# Minibinder edits against a Brevundimonas recombinase family protein

The target is a recombinase family protein from Brevundimonas.

Target sequence: MSDKKPKRACIYAYTAQTCSPEVDKQVLACRAVALANDFAIEKTEIDGGRSGPNMIGRDGLARVLQAAEAGEFDTLIIKSLDRLGRDANVSASILVRLQMYRIQLVTADAGVISLEDAAVRMVEGAGALQRQARQ

Starting binder sequence: QKKLKKKFKKFISYFGLSLAKLKKKGKKSPITKFLIRILKRLIKVVKKSKGDGYAIEAAMKFYEILLSLL

Modelled complex:
């Protein structure tokens, strides 16, 4: 195993759908990544997939960012980049904050990814979706 | 096709001016260094696309949003 002090990870899962078990699948995938890399899971936050009156949407993400600012973890694990949102304003804001707090980004589908690579993939994905929609 | 080439030329010109402004600040701020790294990567994306208008539009939108957060 690693000779180094384990990275302290936060898992974030998100779905726009109410009453959906999809976030449980995301958490399981992220936990598997943490195990494979010997990350210590310090926090798990979830938005969406719940029944009830939570209409604000992303209180879990706010708690993730607050914990990052406080230095409570150094690694963020998400299933895939689109879990940060399809809105460029939201995803770009998150990337800037992760950089400010020196948080490493890990996706379950691609592993460790630099914040620069994440931005590029988000731009490439947006272009591909626009091309498809033209059809 | 004329629109896509015109947008590409505008992007390169706009980016060059923005990069010069950011380099003037960049040695003093980690967030500015991060934005410079992203800007350089976005130029490579646009160049690889050979003027694909969808790639150009996505890159310009993302860049403008990142700048607005400063």
């Amino acid at each position: 195993m690693s000779d180094k002090k384990p990275k302290r990870a936060c898992i974030y899962a998100y779905t726009a759908q109410t009453c959906s078990p999809e976030v449980d699948k995301q958490v399981l995938a992220c936990r598997a990544v943490a195990l494979a890399n010997d990350f210590a899971i310090e926090k798990t936050e979830i938005d969406g997939g719940r029944s009830g009156p939570n209409m604000i949407g992303r209180d879990g993400l706010a708690r993730v960012l607050q914990a990052a600012e406080a230095g409570e973890f150094d690694t963020l694990i998400i299933k895939s980049l689109d879990r940060l949102g399809r809105d460029a304003n939201v995803s770009a804001s998150i990337l800037v904050r992760l950089q400010m707090y020196r948080i490493q980004l890990v996706t379950a589908d691609a592993g460790v990814i630099s914040l620069e690579d994440a931005a590029v993939r988000m731009v490439e994905g947006a272009g591909a979706l626009q091309r498809q929609a033209r059809q | 096709q004329k629109k896509l080439k015109k947008k590409f030329k505008k992007f390169i010109s706009y980016f060059g001016l923005s990069l010069a402004k950011l380099k003037k600040k960049g040695k003093k701020s980690p967030i500015t260094k991060f934005l410079i790294r992203i800007l350089k990567r976005l130029i490579k994306v646009v160049k690889k696309s050979k003027g694909d208008g969808y790639a150009i539009e996505a890159a310009m939108k993302f860049y403008e949003i990142l700048l607005s957060l400063l």

All structures and binding outcomes here are computational predictions, and none has been measured.

## Phe62Val + Leu66Glu

The Phe62Val + Leu66Glu variant shows greatly reduced predicted binding relative to the starting design. In the binder's third helix, Phe62 lies against target Ala92, Leu95, Ala119, Met122 and Val123, and Leu66 also meets Ala92. The variant cannot be placed reliably on the target, so its contacts are unknown. Shrinking the ring and putting a charge beside this nonpolar patch could each be costly. The starting design is kept.

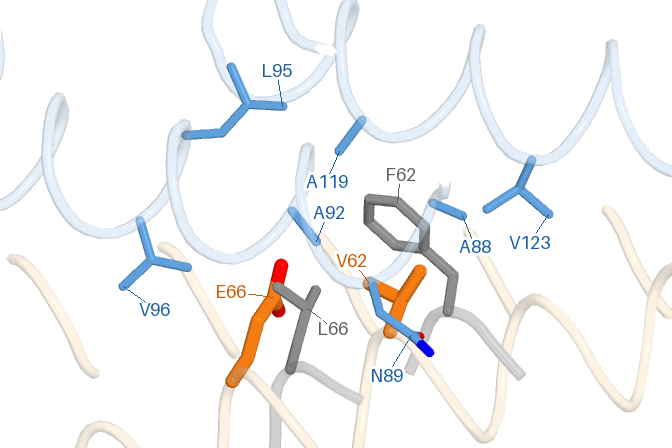
Phe62Val + Leu66Glu near target Ala92, Leu95 and Val123, with old side chains gray, new ones orange and target residues blue. In every panel, a dashed line is a polar contact in that particular model; the description keeps to bonds found in a majority of the models.

## Ala55Leu

In the modelled complex, Ala55Leu is an affinity-enhancing edit. Ala55, early in the binder's third helix, has no lasting contact with the target, whereas leucine reaches target Val123 and Glu124. The longer side chain probably extends the hydrophobic interface over surface that alanine leaves uncovered. This variant becomes the best design so far.

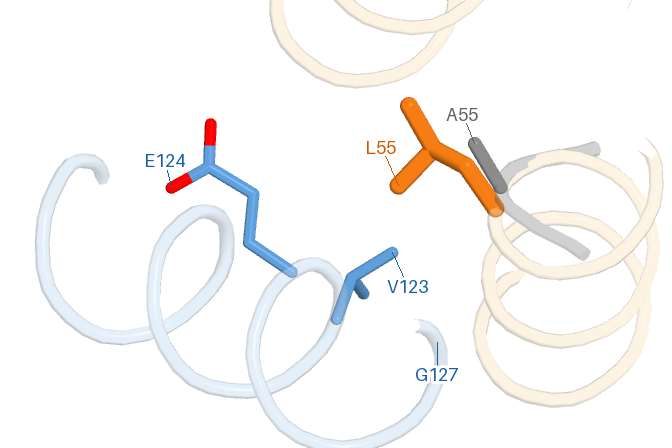
Ala55Leu with target Val123, Glu124 and Gly127.

## Tyr54His + Phe62His

Introducing Tyr54His + Phe62His lowers the binder's predicted affinity. His54 keeps the tyrosine's contacts with target Gly127, Gln130, Arg131 and Arg134. His62 retains target Val123 but loses Ala92 and Ala119, and both it and binder Lys61 now touch target Ala88. A polar ring in the nonpolar patch is a plausible cause, although the edits are not tested separately. Neither is kept.

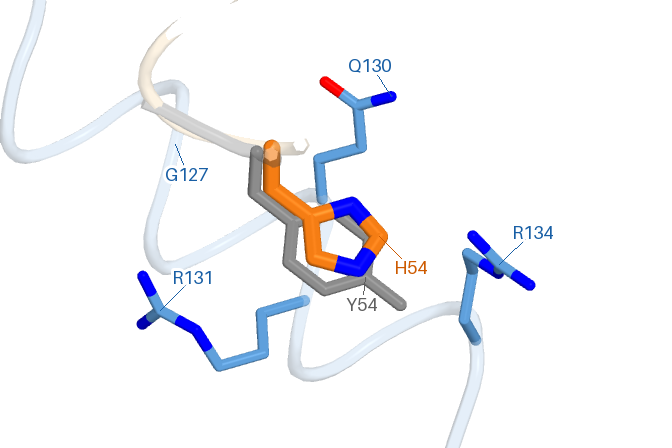
Tyr54His with target Gly127, Gln130, Arg131 and Arg134.

## Tyr54Asp + Ile65Ala

With Tyr54Asp + Ile65Ala introduced, computed affinity rises. Like the tyrosine, Asp54 lies against target Gly127, Gln130 and Arg131, but it adds a hydrogen bond to Gln130 and a salt bridge to Arg134. A carboxylate complements this arginine-rich end of the site.

Further along the third helix, Ala65 keeps the isoleucine's contacts with target Ala88 and Asn89, while binder Phe62 gains Ala88, Ser91 and Leu95. The smaller residue may let the helix settle closer. Either edit could account for the gain, and both are carried forward.

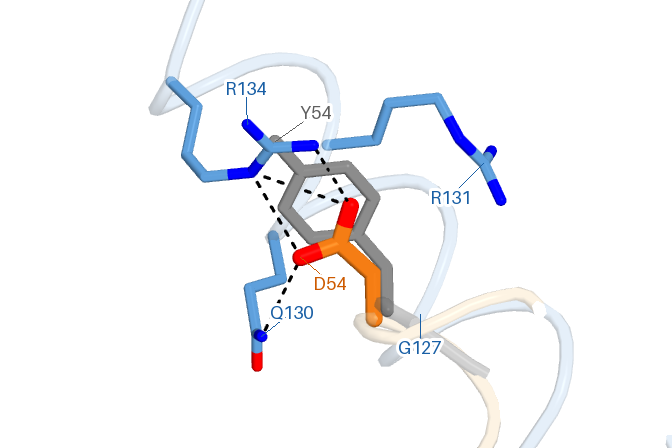
Tyr54Asp with target Gly127, Gln130, Arg131 and Arg134.

## Glu64Lys

If the binder takes on Glu64Lys, its engagement with the target is expected to stay about the same. Neither side chain at this third-helix position holds a contact with the target, which may explain why reversing the charge matters little. The edit is not kept.

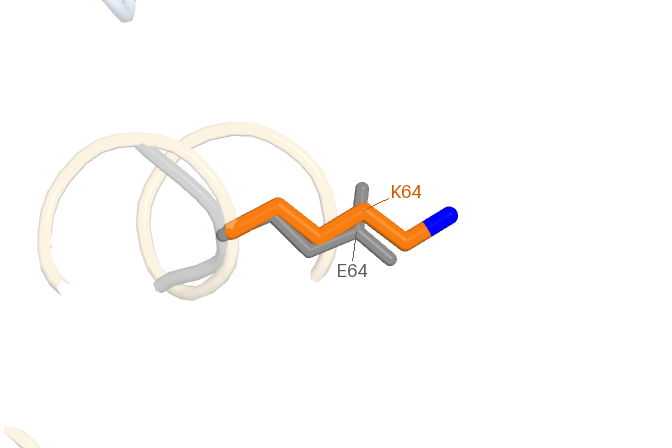
Glu64Lys, with no target residue near enough to draw.

## Gly53Lys + Lys61Asn

Carrying Gly53Lys + Lys61Asn, the binder is predicted to bind about as well as the best design so far. Gly53, at the start of the third helix, makes no regular target contact. Lysine there reaches target Arg134, so any benefit from the added contact may be offset by repulsion between positive charges. Binder residue 61 only grazes target Ala88 and Gln130, whether lysine or asparagine. The pair is set aside.

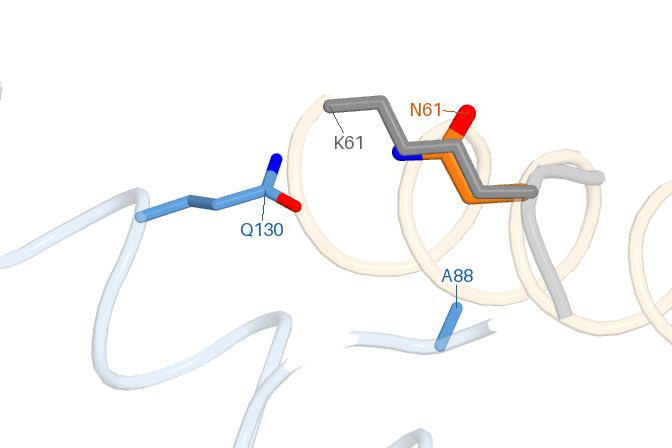
Lys61Asn with target Ala88 and Gln130.

## Lys27Ala + Ser29Asp + Lys61Asn

The Lys27Ala + Ser29Asp + Lys61Asn variant shows essentially unchanged predicted binding. Binder positions 27 and 29, in the loop before the second helix, do not engage the target before or after the edits. Asn61 still brushes target Ala88 but no longer Gln130. Little changes at the interface, and the variant is not adopted.

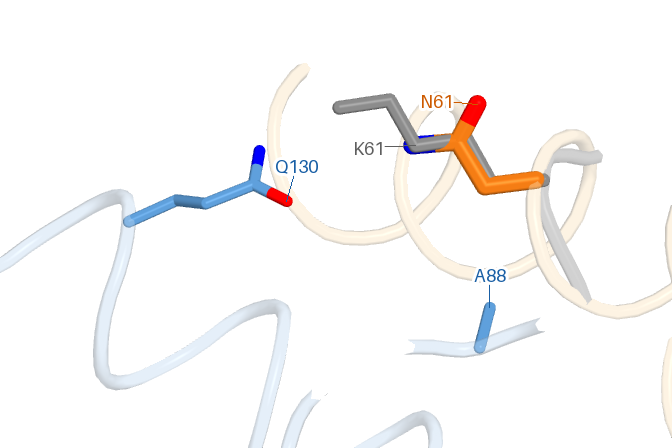
Lys61Asn with target Ala88 and Gln130.

## Ala58Tyr

For the modelled complex, Ala58Tyr is an affinity-reducing edit. Ala58, in the binder's third helix, rests against target Ala126, and tyrosine additionally reaches Ala88 and Val123. However, binder Leu42 and Val45 lose target Val120, with Val45 meeting Glu124 instead, and binder Asp54 loses target Arg131. The bulky ring appears to shift the binder at the expense of existing contacts. Alanine is retained.

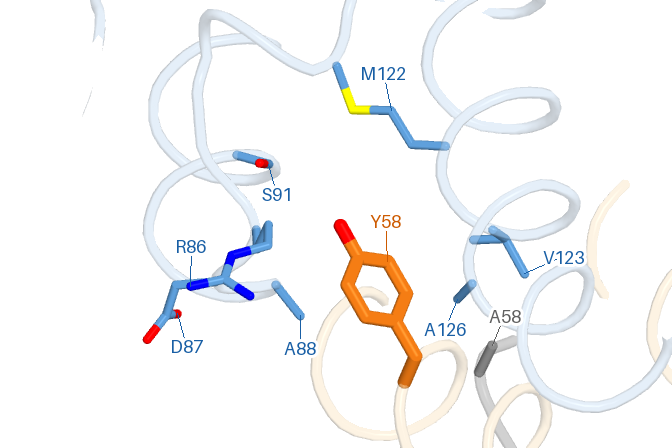
Ala58Tyr with target Ala88, Val123 and Ala126.

## Phe62Trp + Leu69Tyr

Introducing Phe62Trp + Leu69Tyr leaves predicted affinity about where it was. Trp62 covers the same target residues as phenylalanine, suggesting that the patch accepts a larger ring. Near the binder's C-terminus, Tyr69 keeps target Ser93 and Val96 and adds a hydrogen bond to Ser93, but gives up Ala92. Binder Leu42 also loses target Val120. These gains and losses may cancel, and neither edit is kept.

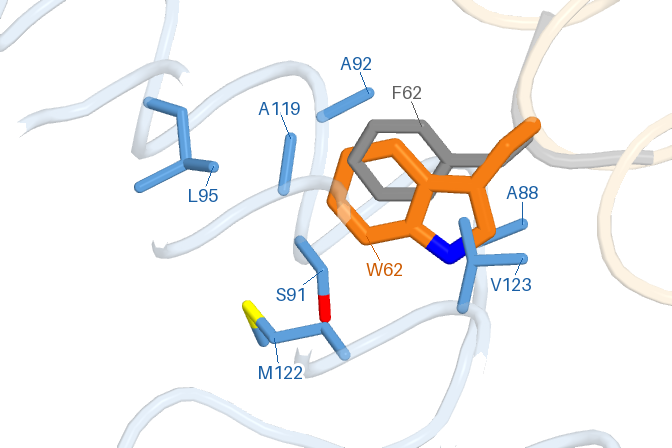
Phe62Trp with target Ala92, Leu95, Ala119, Met122 and Val123.

## Leu55Phe + Leu69Tyr

With Leu55Phe + Leu69Tyr introduced, predicted affinity falls. Phe55 meets target Val123 and Glu124 as leucine does, and Tyr69 again trades target Ala92 for a hydrogen bond to Ser93. In the binder's second helix, Phe34 loses target Val96 and Val45 loses Val120. The added bulk may hold that helix away from the target. Tyr69 also occurs in the preceding neutral variant, which casts suspicion on Phe55 without isolating it. Both leucines stay.

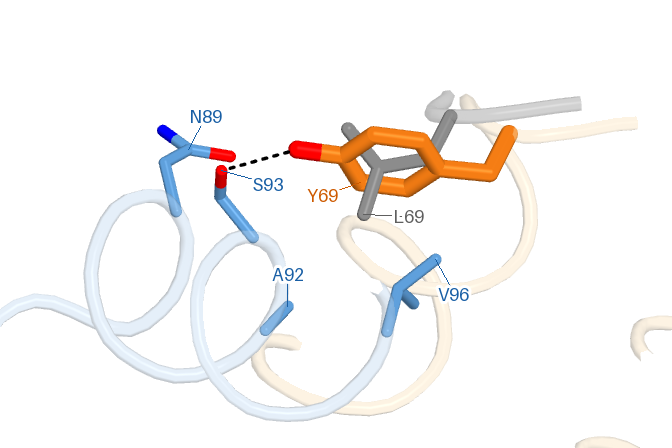
Leu69Tyr with target Ala92, Ser93 and Val96.

## Lys6Arg + Tyr63Met

If the binder takes on Lys6Arg + Tyr63Met, its predicted engagement with the target is enhanced. Position 6 is in the binder's first helix and position 63 in its third, and neither has a persistent target contact in either form. The contacts do not explain the gain, though an effect on the binder's own fold is possible. Both edits join the best design so far.

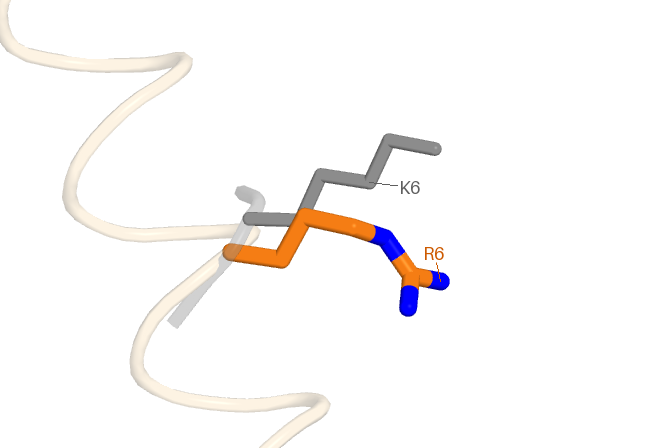
Lys6Arg, with no target residue within drawing range.

## Phe34Tyr + Asp54Val + Glu57Ile

Carrying Phe34Tyr + Asp54Val + Glu57Ile, the binder is predicted to be weaker than the best design so far. In the second helix, Tyr34 keeps target Val96, Gln99, Leu115 and Glu116, adding Leu95 and a hydrogen bond to the Leu115 backbone. In the third, Val54 loses target Arg131, the salt bridge to Arg134 and the hydrogen bond to Gln130. Ile57 also forfeits the glutamate's hydrogen bond to Gln130. Removing both carboxylates from this polar region probably outweighs anything the tyrosine adds. None of the edits is kept.

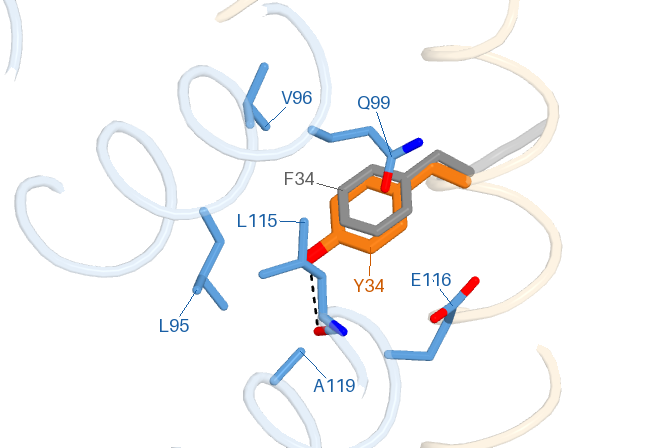
Phe34Tyr with target Leu95, Val96, Gln99, Leu115 and Glu116.

## Lys61Asn

The Lys61Asn variant shows little change in predicted binding. Asparagine, like lysine, makes only glancing contact with target Ala88 and Gln130, consistent with a minor role for this position. Binder Asp54 loses its hydrogen bond to Gln130, suggesting that this bond alone is not decisive. Lysine remains.

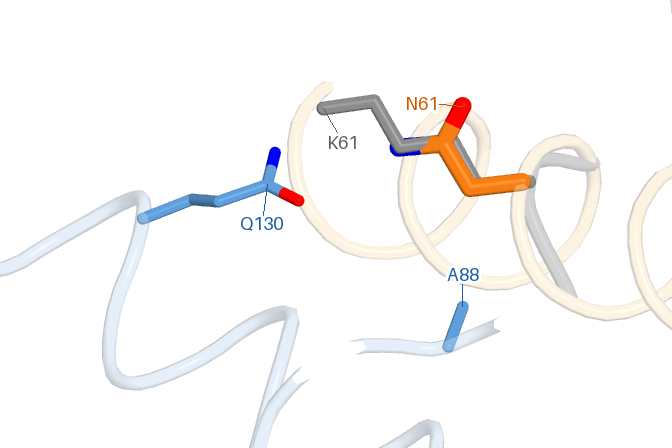
Lys61Asn with target Ala88 and Gln130.

## Ser29Asp + Leu39Ile + Gly53Lys

In the modelled complex, Ser29Asp + Leu39Ile + Gly53Lys is an affinity-enhancing combination. None of these binder positions, in the loop, second helix and third helix respectively, steadily touches the target before or after, and Lys53 this time stays clear of target Arg134. Elsewhere, binder Leu35 gains target Val96 and binder Leu69 loses Ser93. A small repositioning may help, but the contacts give no clear explanation. Asp29 and Lys53 each appear in an earlier neutral variant, and Ile39 is never tested alone. All three are carried forward.

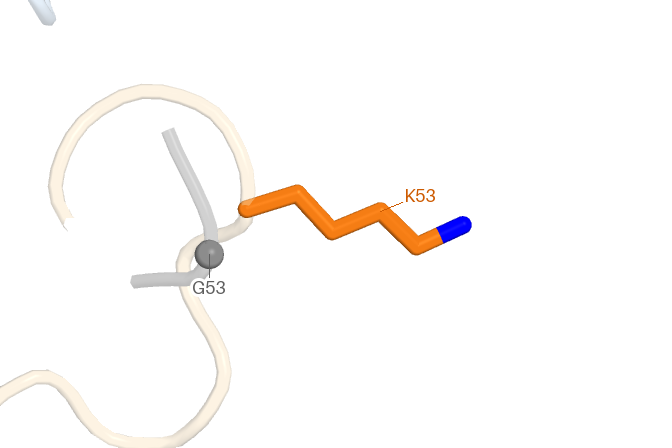
Gly53Lys, with no target residue close enough to show.

## Phe11Tyr

Introducing Phe11Tyr lowers computed affinity. Neither residue at this first-helix position keeps a contact with the target, so the interface does not account for the loss. The added hydroxyl might disturb packing within the binder. Phenylalanine is retained.

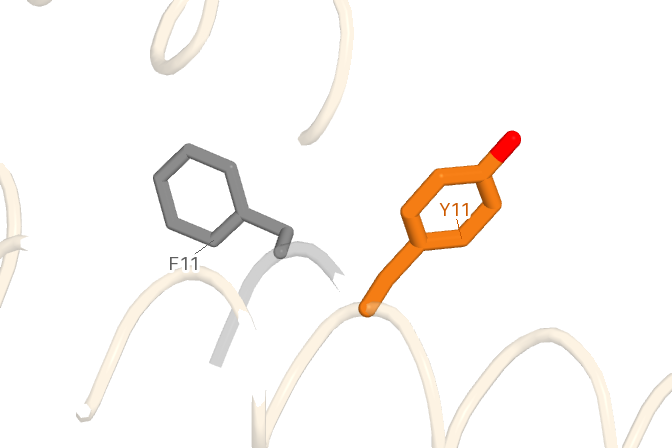
Phe11Tyr, with no target residue near enough to draw.

## Lys61Asn + Phe62Met + Leu70Val

With Lys61Asn + Phe62Met + Leu70Val introduced, predicted affinity holds roughly steady. Met62 keeps target Ala92, Met122 and Val123 but loses Ala88, Ser91, Leu95 and Ala119, while binder Ala58 gains Val123. Asn61 just reaches target Ala88, and the binder's terminal residue 70 stays off the interface. A sizeable hydrophobic side chain thus seems sufficient at position 62, even without a ring. The variant is not adopted.

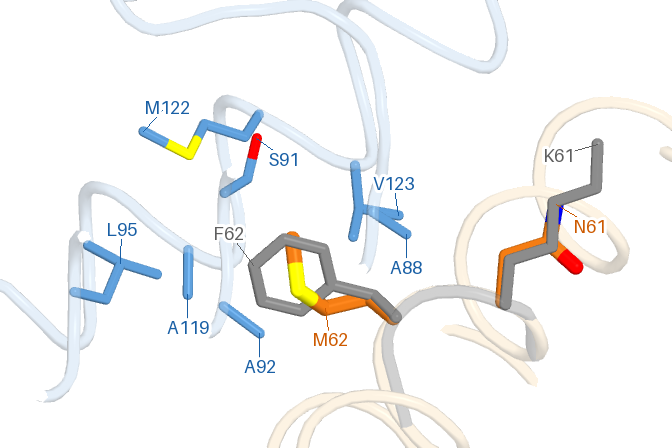
Phe62Met and Lys61Asn with target Ala88, Ala92, Met122 and Val123.

## Final design

The best design overall carries Lys6Arg + Ser29Asp + Leu39Ile + Gly53Lys + Tyr54Asp + Ala55Leu + Tyr63Met + Ile65Ala. It is predicted to bind far better than the starting design, with a confidently modelled interface.

Final binder sequence: QKKLKRKFKKFISYFGLSLAKLKKKGKKDPITKFLIRIIKRLIKVVKKSKGDKDLIEAAMKFMEALLSLL

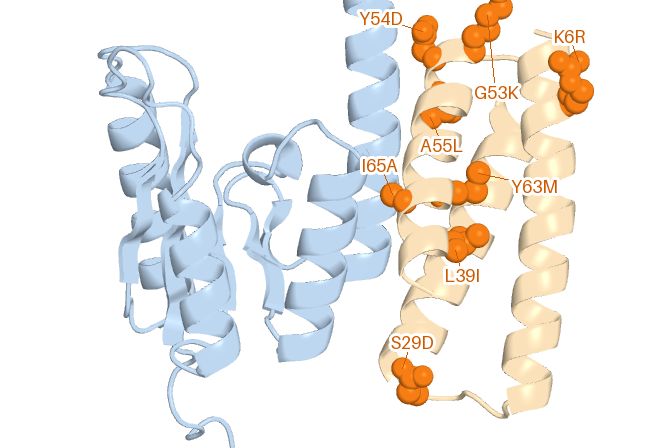
The final complex, with the target pale blue, the binder pale orange and side chains that differ from the start as orange spheres.

## What the target favors

The predictions favor a hydrophobic center supplied by the binder's second and third helices. Position 62 suits a large nonpolar side chain against target Ala92, Leu95, Ala119, Met122 and Val123, with tryptophan and methionine tolerated alongside other edits. Leucine at 55 covers target Val123 and Glu124, and alanine fits at 58 and 65. Binder Ile31, Phe34, Leu35, Ile38, Leu42, Leu66 and Leu69 complete the nonpolar face.

Around this center, the models favor complementary polar groups. Binder Asp52 and Asp54 pair with target Arg131 and Arg134, and binder Glu57 hydrogen-bonds to target Gln130. Binder Arg37 and Arg41, never edited here, pair with target Glu116 and Asp117.

The predictions argue against tyrosine at binder position 58 or 11. Less certainly, since the edits come in combinations, they disfavor valine or histidine at 62, glutamate at 66, phenylalanine at 55, and nonpolar replacements for the acids at 54 and 57. Extra bulk that adds local contacts is best avoided when it displaces those elsewhere.